# A minibinder on the sheet of a bacterial Zn-ribbon protein

Target, a putative nucleic-acid-binding protein with a Zn-ribbon: MTTERDYGRLLTQTFSTPMPYEWSIGKYGSVFFHEIKEHQRFVGIRCPQCGKVYVPPRRLCAPCWNEMEEFVALPNMGTIMAFSVVNYPFPDPATGVQRPIPYTYGCIRIDGSDNIFYHVINETNVEKIAVGMKVEAVFRDKEEMQGNIQDIKHFRILD

Starting binder, 63 residues: HSAFEELLELYEELVQELADDDDDDDDDKRAILAFVLYNIFIAYYAYENGGGPDSVYIRVPLS

Backbone model:
Amino acid sequence: MTTERDYGRLLTQTFSTPMPYEWSIGKYGSVFFHEIKEHQRFVGIRCPQCGKVYVPPRRLCAPCWNEMEEFVALPNMGTIMAFSVVNYPFPDPATGVQRPIPYTYGCIRIDGSDNIFYHVINETNVEKIAVGMKVEAVFRDKEEMQGNIQDIKHFRILD
Amino acid sequence: HSAFEELLELYEELVQELADDDDDDDDDKRAILAFVLYNIFIAYYAYENGGGPDSVYIRVPLS
């Protein structure tokens, strides 16, 4: 009669309280968006122990389990590590707005970083996109900057 | 096969590769896995609503 564990309640409460949008803007996120808005450049953060550079900046290097504090300027260029071309309307979970189709979403290695950065690529013809191609970020005009991820309009393929 | 079924096969292959490669700093493989999973949700949504096999095209490295 006394099953005193309420695992269902704990799981439900965990689901009902996650607010990742509200919690993603901290010191580290603020630096990232500030540098894009004011200087149209990427910054990452370097782990003092292993030397890995993360973009956007994060508080912890997970393998080393230490806080990071050294911000590093990064170039606006990178390499396509993976991509998808989406040709069916799907509401963007972050904004609730459907992107015009087709669109290309990519896993990008920003030069000098050691993680993957997700963003749109402005080429949608699958015959013109390949893993390993070089890309460059295209920013909003400075007057239109809002301090959010859409300040990066897309990545364009070089060459 | 539908785009959804193809993506599920890719996901299963990637999960197996991550399980076989016990490297705790494999941030790229986890990011690629999350990317594939996101595209699976899109493909499933399209399949449920009458979308065709060209609803999602994906290219990921498999090793």
């Amino acid at each position: 009669m006394t099953t005193e564990r309420d695992y269902g309640r704990l799981l439900t409460q965990t689901f009902s309280t996650p607010m990742p949008y509200e919690w993603s803007i901290g010191k580290y996120g603020s630096v990232f968006f500030h540098e894009i808005k004011e200087h149209q450049r990427f910054v990452g953060i370097r782990c003092p122990q292993c030397g890995k550079v993360y973009v956007p900046p994060r508080r912890l290097c997970a393998p080393c389990w230490n806080e990071m504090e050294e911000f590093v300027a990064l170039p606006n260029m990178g390499t396509i590590m993976a991509f998808s071309v989406v040709n069916y309307p799907f509401p963007d979970p972050a904004t609730g707005v459907q992107r015009p189709i087709p669109y290309t979403y990519g896993c990008i290695r920003i030069d000098g970083s050691d993680n993957i950065f997700y963003h749109v690529i402005n080429e949608t013809n699958v015959e013109k996109i390949a893993v390993g191609m070089k890309v460059e970020a295209v920013f909003r005009d400075k007057e239109e900057m809002q301090g959010n991820i859409q300040d990066i309009k897309h990545f364009r393929i070089l060459d | 096969h539908s785009a959804f079924e193809e993506l599920l096969e890719l996901y299963e292959e990637l999960v197996q590769e991550l399980a076989d490669d016990d490297d705790d700093d494999d941030d790229d493989k986890r990011a690629i896995l999350a990317f594939v999973l996101y595209n699976i949700f899109i493909a499933y949504y399209a399949y449920e609503n009458g979308g065709g096999p060209d609803s999602v095209y994906i290219r990921v490295p498999l090793s």

The site centers on the target's strand from Met81 to Val86 and the neighboring Tyr105, Cys107 and Tyr118. The binder lays its second helix across this surface and pairs a short strand with its edge. One end of that helix meets the target's Lys52, Arg58 and Arg109, the other its loop carrying Tyr88 and Phe90.

Every structure here, and every gain, loss or tie, is a computational estimate rather than a measurement. Substitutions are always in the binder, and they come in groups, so individual explanations are inferences.

## The strand and the flanks of the helix

Trial 1 is L37R/F41Y/Y44W/Y57I. In the binder, Leu37 and Tyr44 have no steady contact, Phe41 grazes the target's Phe90, and Tyr57 lies on its Phe83 and Val126. With these substitutions, the target is predicted to find the binder a tighter partner, and this becomes the running best.

Arg37 reaches the target's Phe15, Tyr41 its Leu11 and Phe90, and Trp44 its Tyr7, Gly8 and Leu11. Ile57 gives up Phe83 but keeps the backbone pairing with Val85. Recruiting the target's N-terminal segment probably helps by burying more surface.

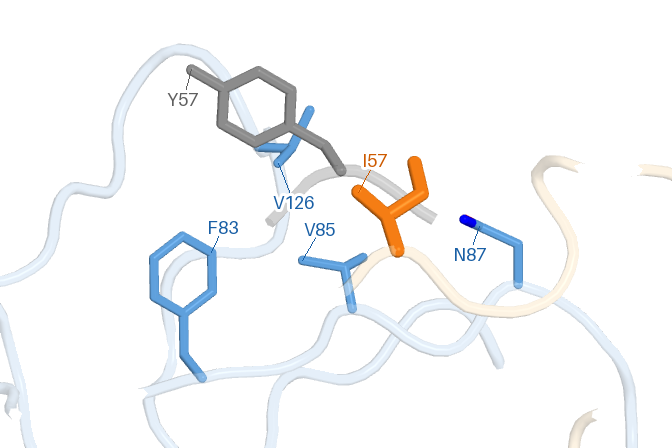
Y57I beside target Phe83, Val85 and Val126, with the old side chain gray, the new one orange and target residues blue. In every panel, a dashed line is a polar contact in that particular model; the text counts only contacts that most of the models share.

Trial 2, D25E/I32A/S55G, alters binder residues resting on the target's Pro63, Ile116 and Tyr88, respectively. The variant is predicted to bind far worse. All that packing disappears, although Gly55 still pairs with the target's Asn87. Alanine is probably too short for Ile116, and glycine may loosen the loop.

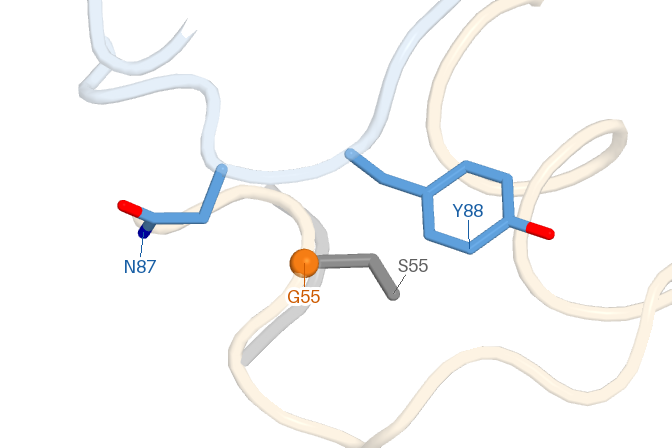
S55G near target Asn87 and Tyr88.

Trial 3 tries D25M/Y38V/A46M, where binder Asp25 touches the target's Pro63, Tyr38 its Met19 and Tyr105, and Ala46 its Tyr88. The prediction is a large reduction in affinity. Met46 keeps its partner, Met25 finds none, and Val38 only brushes Met19. Valine, a mediocre helix former, seems to surrender the ring's packing without replacing it.

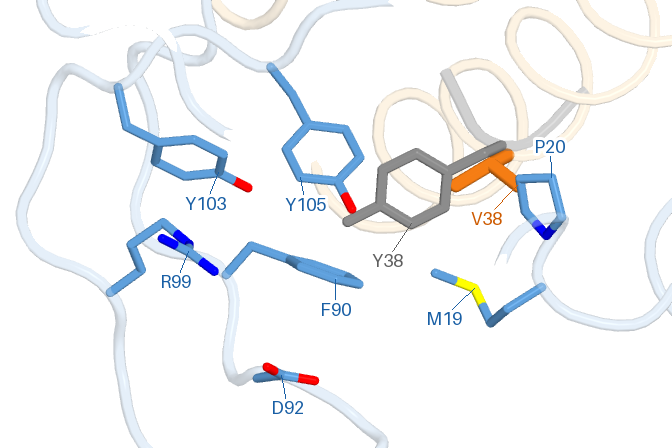
Y38V with target Met19 and Tyr105.

Trial 4 is D28E/N49L/P61A. Binder Asp28 forms a salt bridge with the target's Arg109, Asn49 packs and hydrogen-bonds with its Tyr88, and Pro61 skims its Met81. The calculation flags a possible affinity loss. Glu28 keeps the bridge, while Leu49 retains only the packing. The middle of the helix also loses contacts with the target's Val86, Phe90 and Tyr105, perhaps reflecting poorer seating.

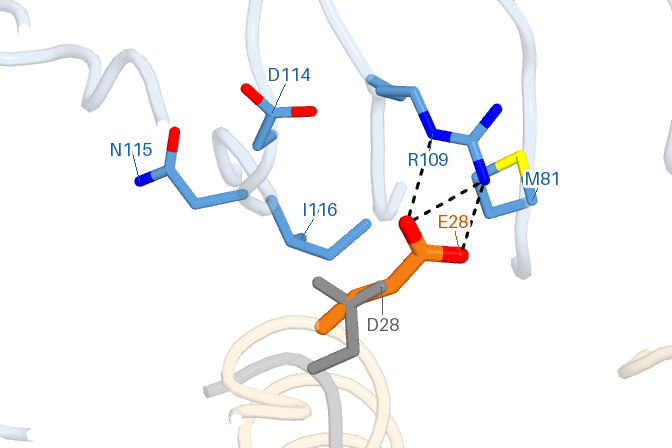
D28E beside target Arg109 and Ile116.

Trial 5 introduces Y47W/S55Y/V56F. Binder Tyr47 has no steady partner, Ser55 pairs with the target's Asn87, and Val56 grazes its Ser84 and Val85. The target should, by prediction, find this a much looser partner. None of the new rings settles against it, and the backbone bond to Asn87 goes. Bulk at the entrance to the strand may disturb pairing.

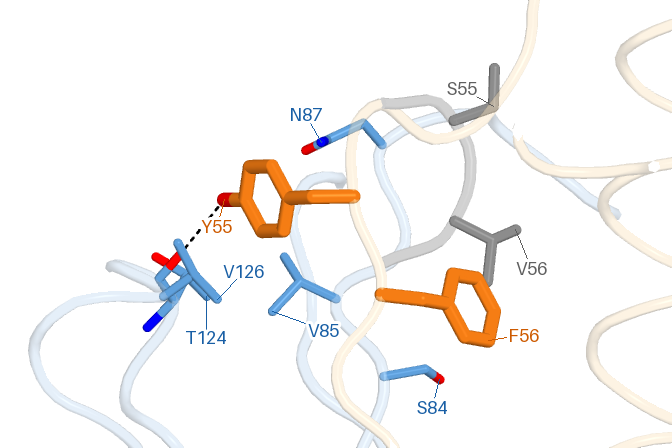
S55Y/V56F near target Ser84, Val85 and Asn87, with the old binder laid onto the new pose.

Trial 6 is F4W/A31P/I42H. Binder Phe4 brushes the target's Tyr7 and Leu11, Ala31 meets its Ile116 and Tyr118, and Ile42 packs against its Val86 and Phe90. Modelled binding is far worse. Trp4 makes no steady contact, and His42 loses Val86. Pro31 keeps its contacts, but proline may strain the helix, and histidine is rather polar for this greasy patch.

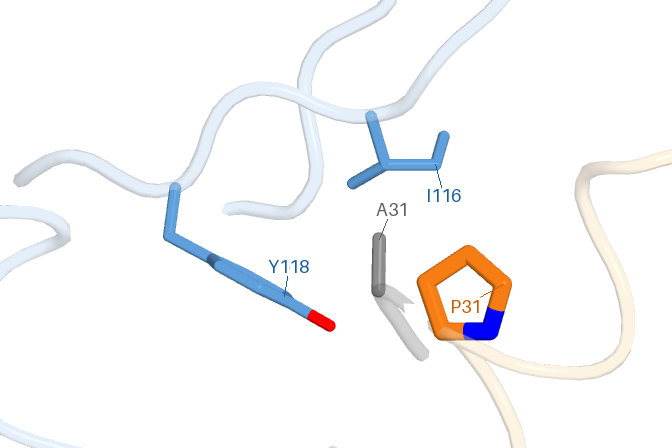
A31P beside target Ile116 and Tyr118.

## Around the target's Ser84 and Tyr105

Trial 7 makes N39M/N49R/I58T. Binder Asn39 hydrogen-bonds to the target's Ser84, Ile58 packs against that serine, and Asn49 engages the target's Tyr88. The set is computed to enhance affinity and becomes the running best.

The roles around Ser84 are exchanged: Thr58 supplies the hydrogen bond, while Met39 packs on the target's Ser84 and Tyr105. This plausibly keeps the hydroxyl satisfied while adding nonpolar cover. Arg49 only grazes Tyr88.

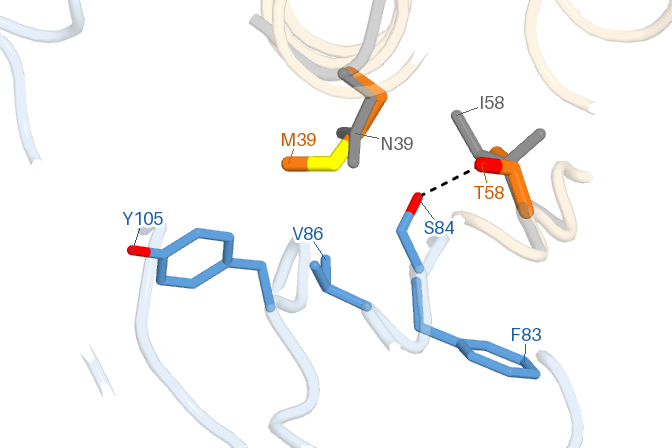
N39M/I58T around target Ser84 and Tyr105.

Trial 8 is D27E/M39N/I57Y/P61N. Binder Asp27 bridges to the target's Lys52, Met39 covers its Ser84 and Tyr105, Ile57 touches its Val126, and Pro61 its Met81. The model flags a drop in affinity. Glu27 switches to the target's Arg58, Tyr57 regains Phe83, and Asn61 bonds to the Met81 backbone. Asn39 recovers its hydrogen bond but abandons Tyr105, possibly the costlier change.

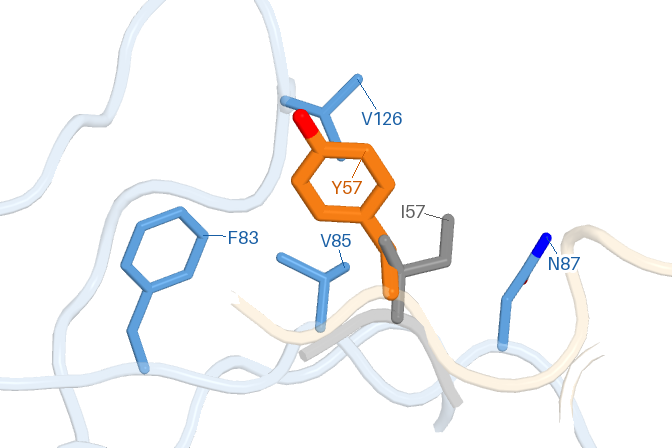
I57Y with target Phe83, Val85 and Val126.

Trial 9, M39I/Y41R/A46W/R49M, changes binder Met39 on the target's Ser84 and Tyr105, Tyr41 on its Phe90, and Ala46 and Arg49 beside its Tyr88. The expected result is a much looser partner. Ile39 misses Tyr105, Arg41 trades Phe90 for Leu11 and Phe15, and Met49 has no steady contact. Trp46 stays on Tyr88 but may crowd out binder Tyr45, which loses that ring.

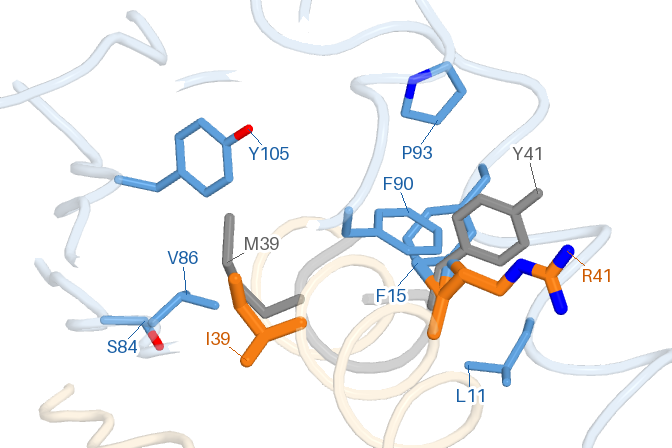
Y41R/M39I with target Leu11, Phe15, Ser84, Phe90 and Tyr105.

Trial 10 is D28N/A31Q/F35G. Binder Asp28 bridges to the target's Arg109, Ala31 sits on its Ile116, and Phe35 spans its Phe83, Ser84, Tyr105, Gly106, Cys107 and Tyr118. The variant binds far worse in the prediction. Gln31 adds a hydrogen bond to the Ile116 backbone, but Asn28 loses the bridge and Gly35 hardly reaches anything. Emptying the central hydrophobic site is the likeliest cause.

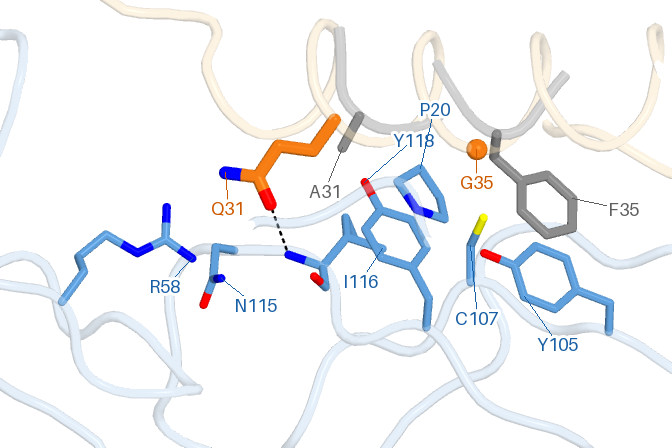
F35G/A31Q with target Tyr105, Cys107, Ile116 and Tyr118.

## The N-terminal segment and the charged rim

Trial 11 tries F4Y/Y11E/Y38E. Binder Phe4 grazes the target's Tyr7, binder Tyr11 has no steady partner, and Tyr38 rests on the target's Tyr105. Predicted affinity rises, making this the running best.

Tyr4 and Glu11 form no steady target contacts, while Glu38 packs against the target's Tyr7 and Leu10. Glutamate may suit this edge by offering a short nonpolar stem with a solvent-friendly tip, though the other substitutions could act through the binder's fold.

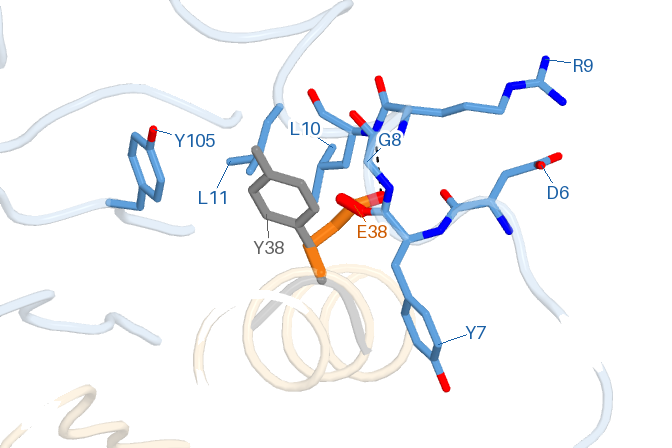
Y38E with target Tyr7, Leu10 and Tyr105.

Trial 12 is D22P/D27E/E48Q. Of these binder residues, only Asp27 holds the target, through Lys52. The calculation suggests little change in affinity, and the running best stands. Glu27 bridges to the target's Arg58 instead, while Pro22 and Gln48 remain unengaged. Either basic partner appears to serve.

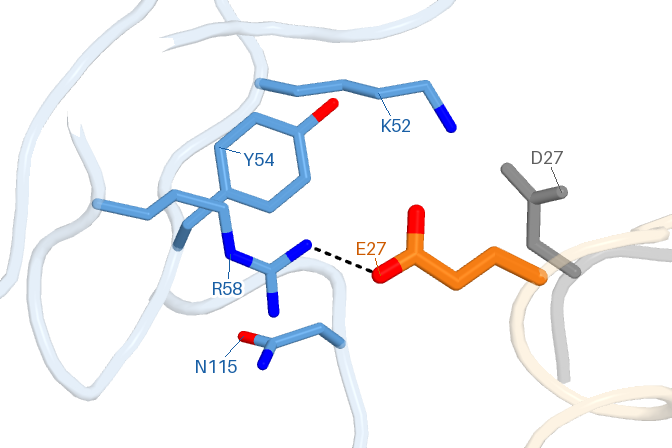
D27E near target Lys52 and Arg58.

## The aromatic loop and the central face

Trial 13 introduces I42M/Y45L/V56Q. Binder Ile42 touches the target's Leu11 and Phe90, Tyr45 its Tyr88, Phe90 and Pro91, and Val56 its Val86. The target is predicted to find this partner far looser. Met42 reaches the target's Phe15 and Val86, and Gln56 bonds to Ser84, but Leu45 loses Tyr88 and Pro91. That loop probably prefers a broad aromatic face.

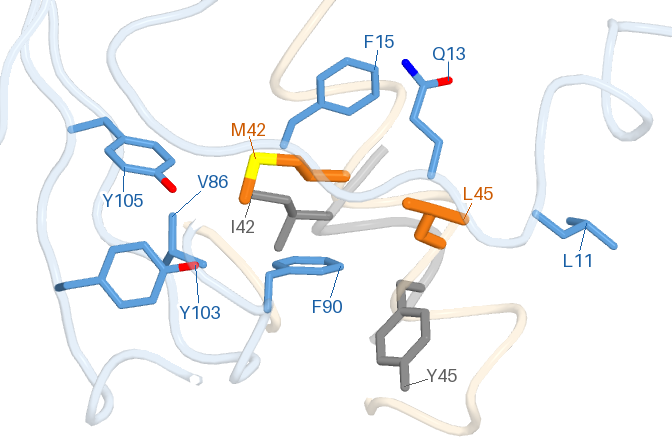
I42M/Y45L with target Leu11, Phe15, Val86 and Phe90.

Trial 14 is A31E/E38I/R49I. Binder Ala31 sits on the target's Ile116, Glu38 on its Tyr7 and Leu10, and Arg49 now on its Tyr88. Computed binding is far worse. Ile38 exchanges Tyr7 for Leu11, and the other two keep their partners. The contacts explain little, though placing a charge against Ile116 may be costly.

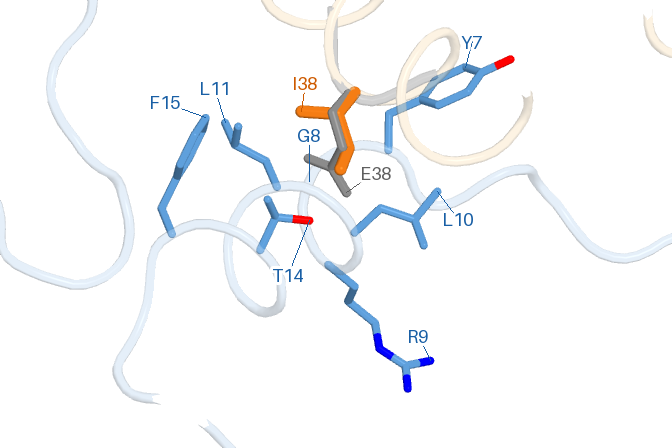
E38I near target Tyr7, Leu10 and Leu11.

Trial 15 makes Y4F/D28E/A31T/Y41R. Binder Tyr4 is unengaged, Asp28 bridges to the target's Arg109, Ala31 bonds through its backbone to the target's Tyr118, and Tyr41 lies on Tyr7 and Phe90. The set is predicted to reduce affinity sharply. Phe4 stays free and Glu28 keeps the bridge, but Thr31 loses the Tyr118 bond and Arg41 loses Phe90. As in trial 9, arginine seems a poor replacement for the ring.

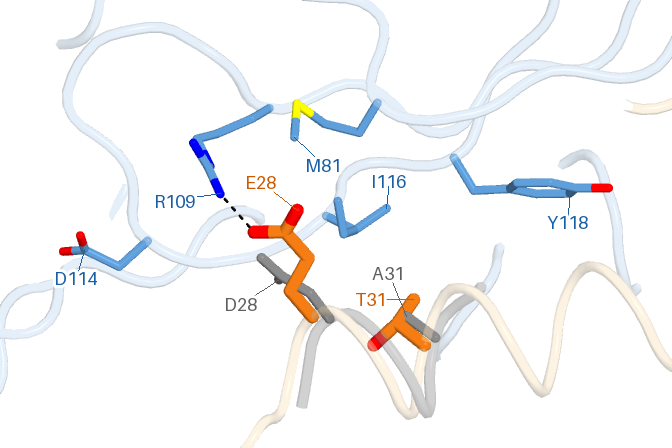
D28E/A31T beside target Arg109, Ile116 and Tyr118.

Trial 16 is A46M/D54T/R59L. Binder Ala46 touches the target's Tyr88, Asp54 bonds to its Asn87, and Arg59 pairs with and packs on its Phe83. The model flags a large loss. It finds no reliable binding arrangement, so the cause cannot be read from contacts.

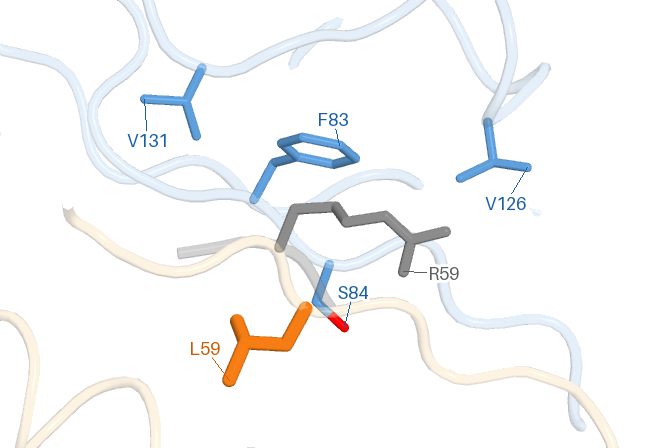
R59L near target Phe83 and Val126.

Trial 17 tries E11S/D27T/F35L/P61S. Binder Glu11 is free, Asp27 bridges to the target's Lys52, Phe35 fills the central site, and Pro61 touches the target's Met81. A much looser partner is predicted. Ser11 remains free, Thr27 loses the bridge, and Ser61 makes only glancing contact. Leu35 holds just the target's Tyr105 and Cys107, suggesting that even a sizable aliphatic group underfills this site.

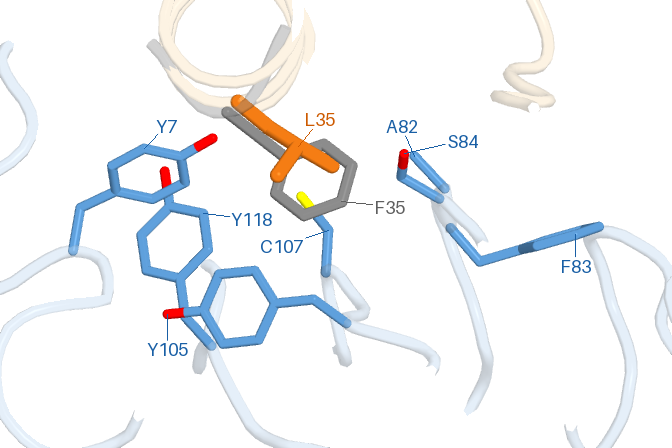
F35L with target Phe83, Tyr105, Cys107 and Tyr118.

Trial 18 is I32L/E38K/Y45W/P61F. Binder Ile32 covers the target's Ala82 and Ile116, Glu38 its Tyr7 and Leu10, Tyr45 its aromatic loop, and Pro61 its Met81. The variant is expected to bind worse. The binder shifts: Lys38 bridges to the target's Asp92, Phe61 moves onto Phe83 and Val126, and Leu32 loses Ala82, while Trp45 keeps the loop. The new contacts apparently fail to repay the displacement.

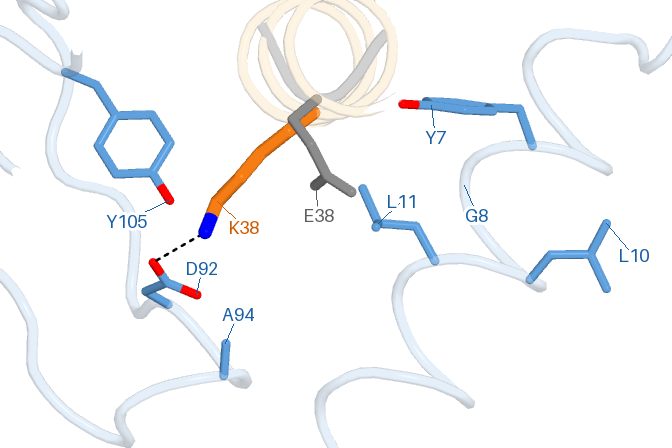
E38K with target Leu11, Asp92 and Tyr105.

Trial 19, A31L/A46G/R49P, changes binder Ala31 on the target's Ile116, and Ala46 and Arg49 on its Tyr88. The computed effect is strongly affinity-reducing. No dependable complex emerges; glycine and proline may unravel the helix end, and leucine may be too large at position 31.

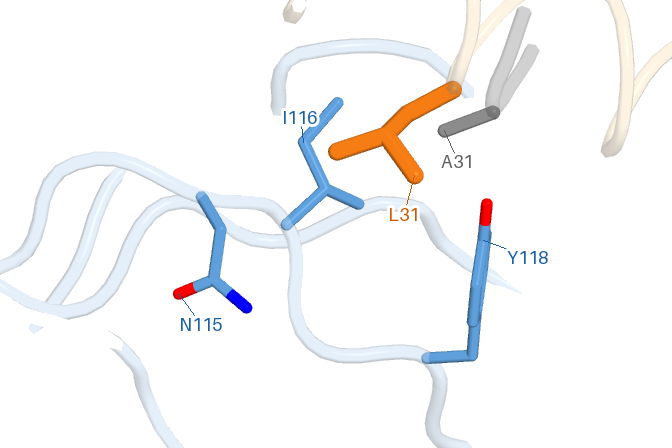
A31L beside target Ile116 and Tyr118.

## The whole interface

The best design overall comes from trial 11 and carries the substitutions of trials 1, 7 and 11. It is predicted to bind far better than the start, with a confidently modelled interface.

Final binder: HSAYEELLELEEELVQELADDDDDDDDDKRAILAFVREMIYIAWYAYERGGGPDSVITRVPLS

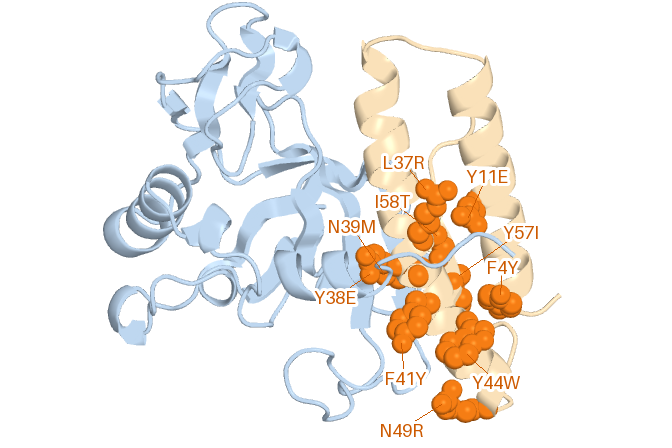
The final complex, target pale blue and binder pale orange, with side chains that differ from the start as orange spheres.

The predictions favor a helix anchored by Phe35 in the target's Phe83, Tyr105, Cys107 and Tyr118 site, flanked by a small Ala31, a hydrophobic Ile32 and a long, flexible Met39. They favor binder acids at 27 and 28, facing the target's Lys52 or Arg58 and its Arg109. Farther along, binder Tyr41, Ile42, Tyr45 and a small Ala46 cover the target's Tyr88 and Phe90 loop, with Glu38 against its N-terminal segment. Binder residues 55 to 59 should preserve backbone pairing, with Thr58 satisfying the target's Ser84.

They disfavor shrinking positions 32 or 35, enlarging 31 or 46, removing the rings at 41 or 45, placing aromatics at 55 and 56, and putting glycine or proline into the binding helix. These preferences all come from grouped substitutions, so no single one is established alone.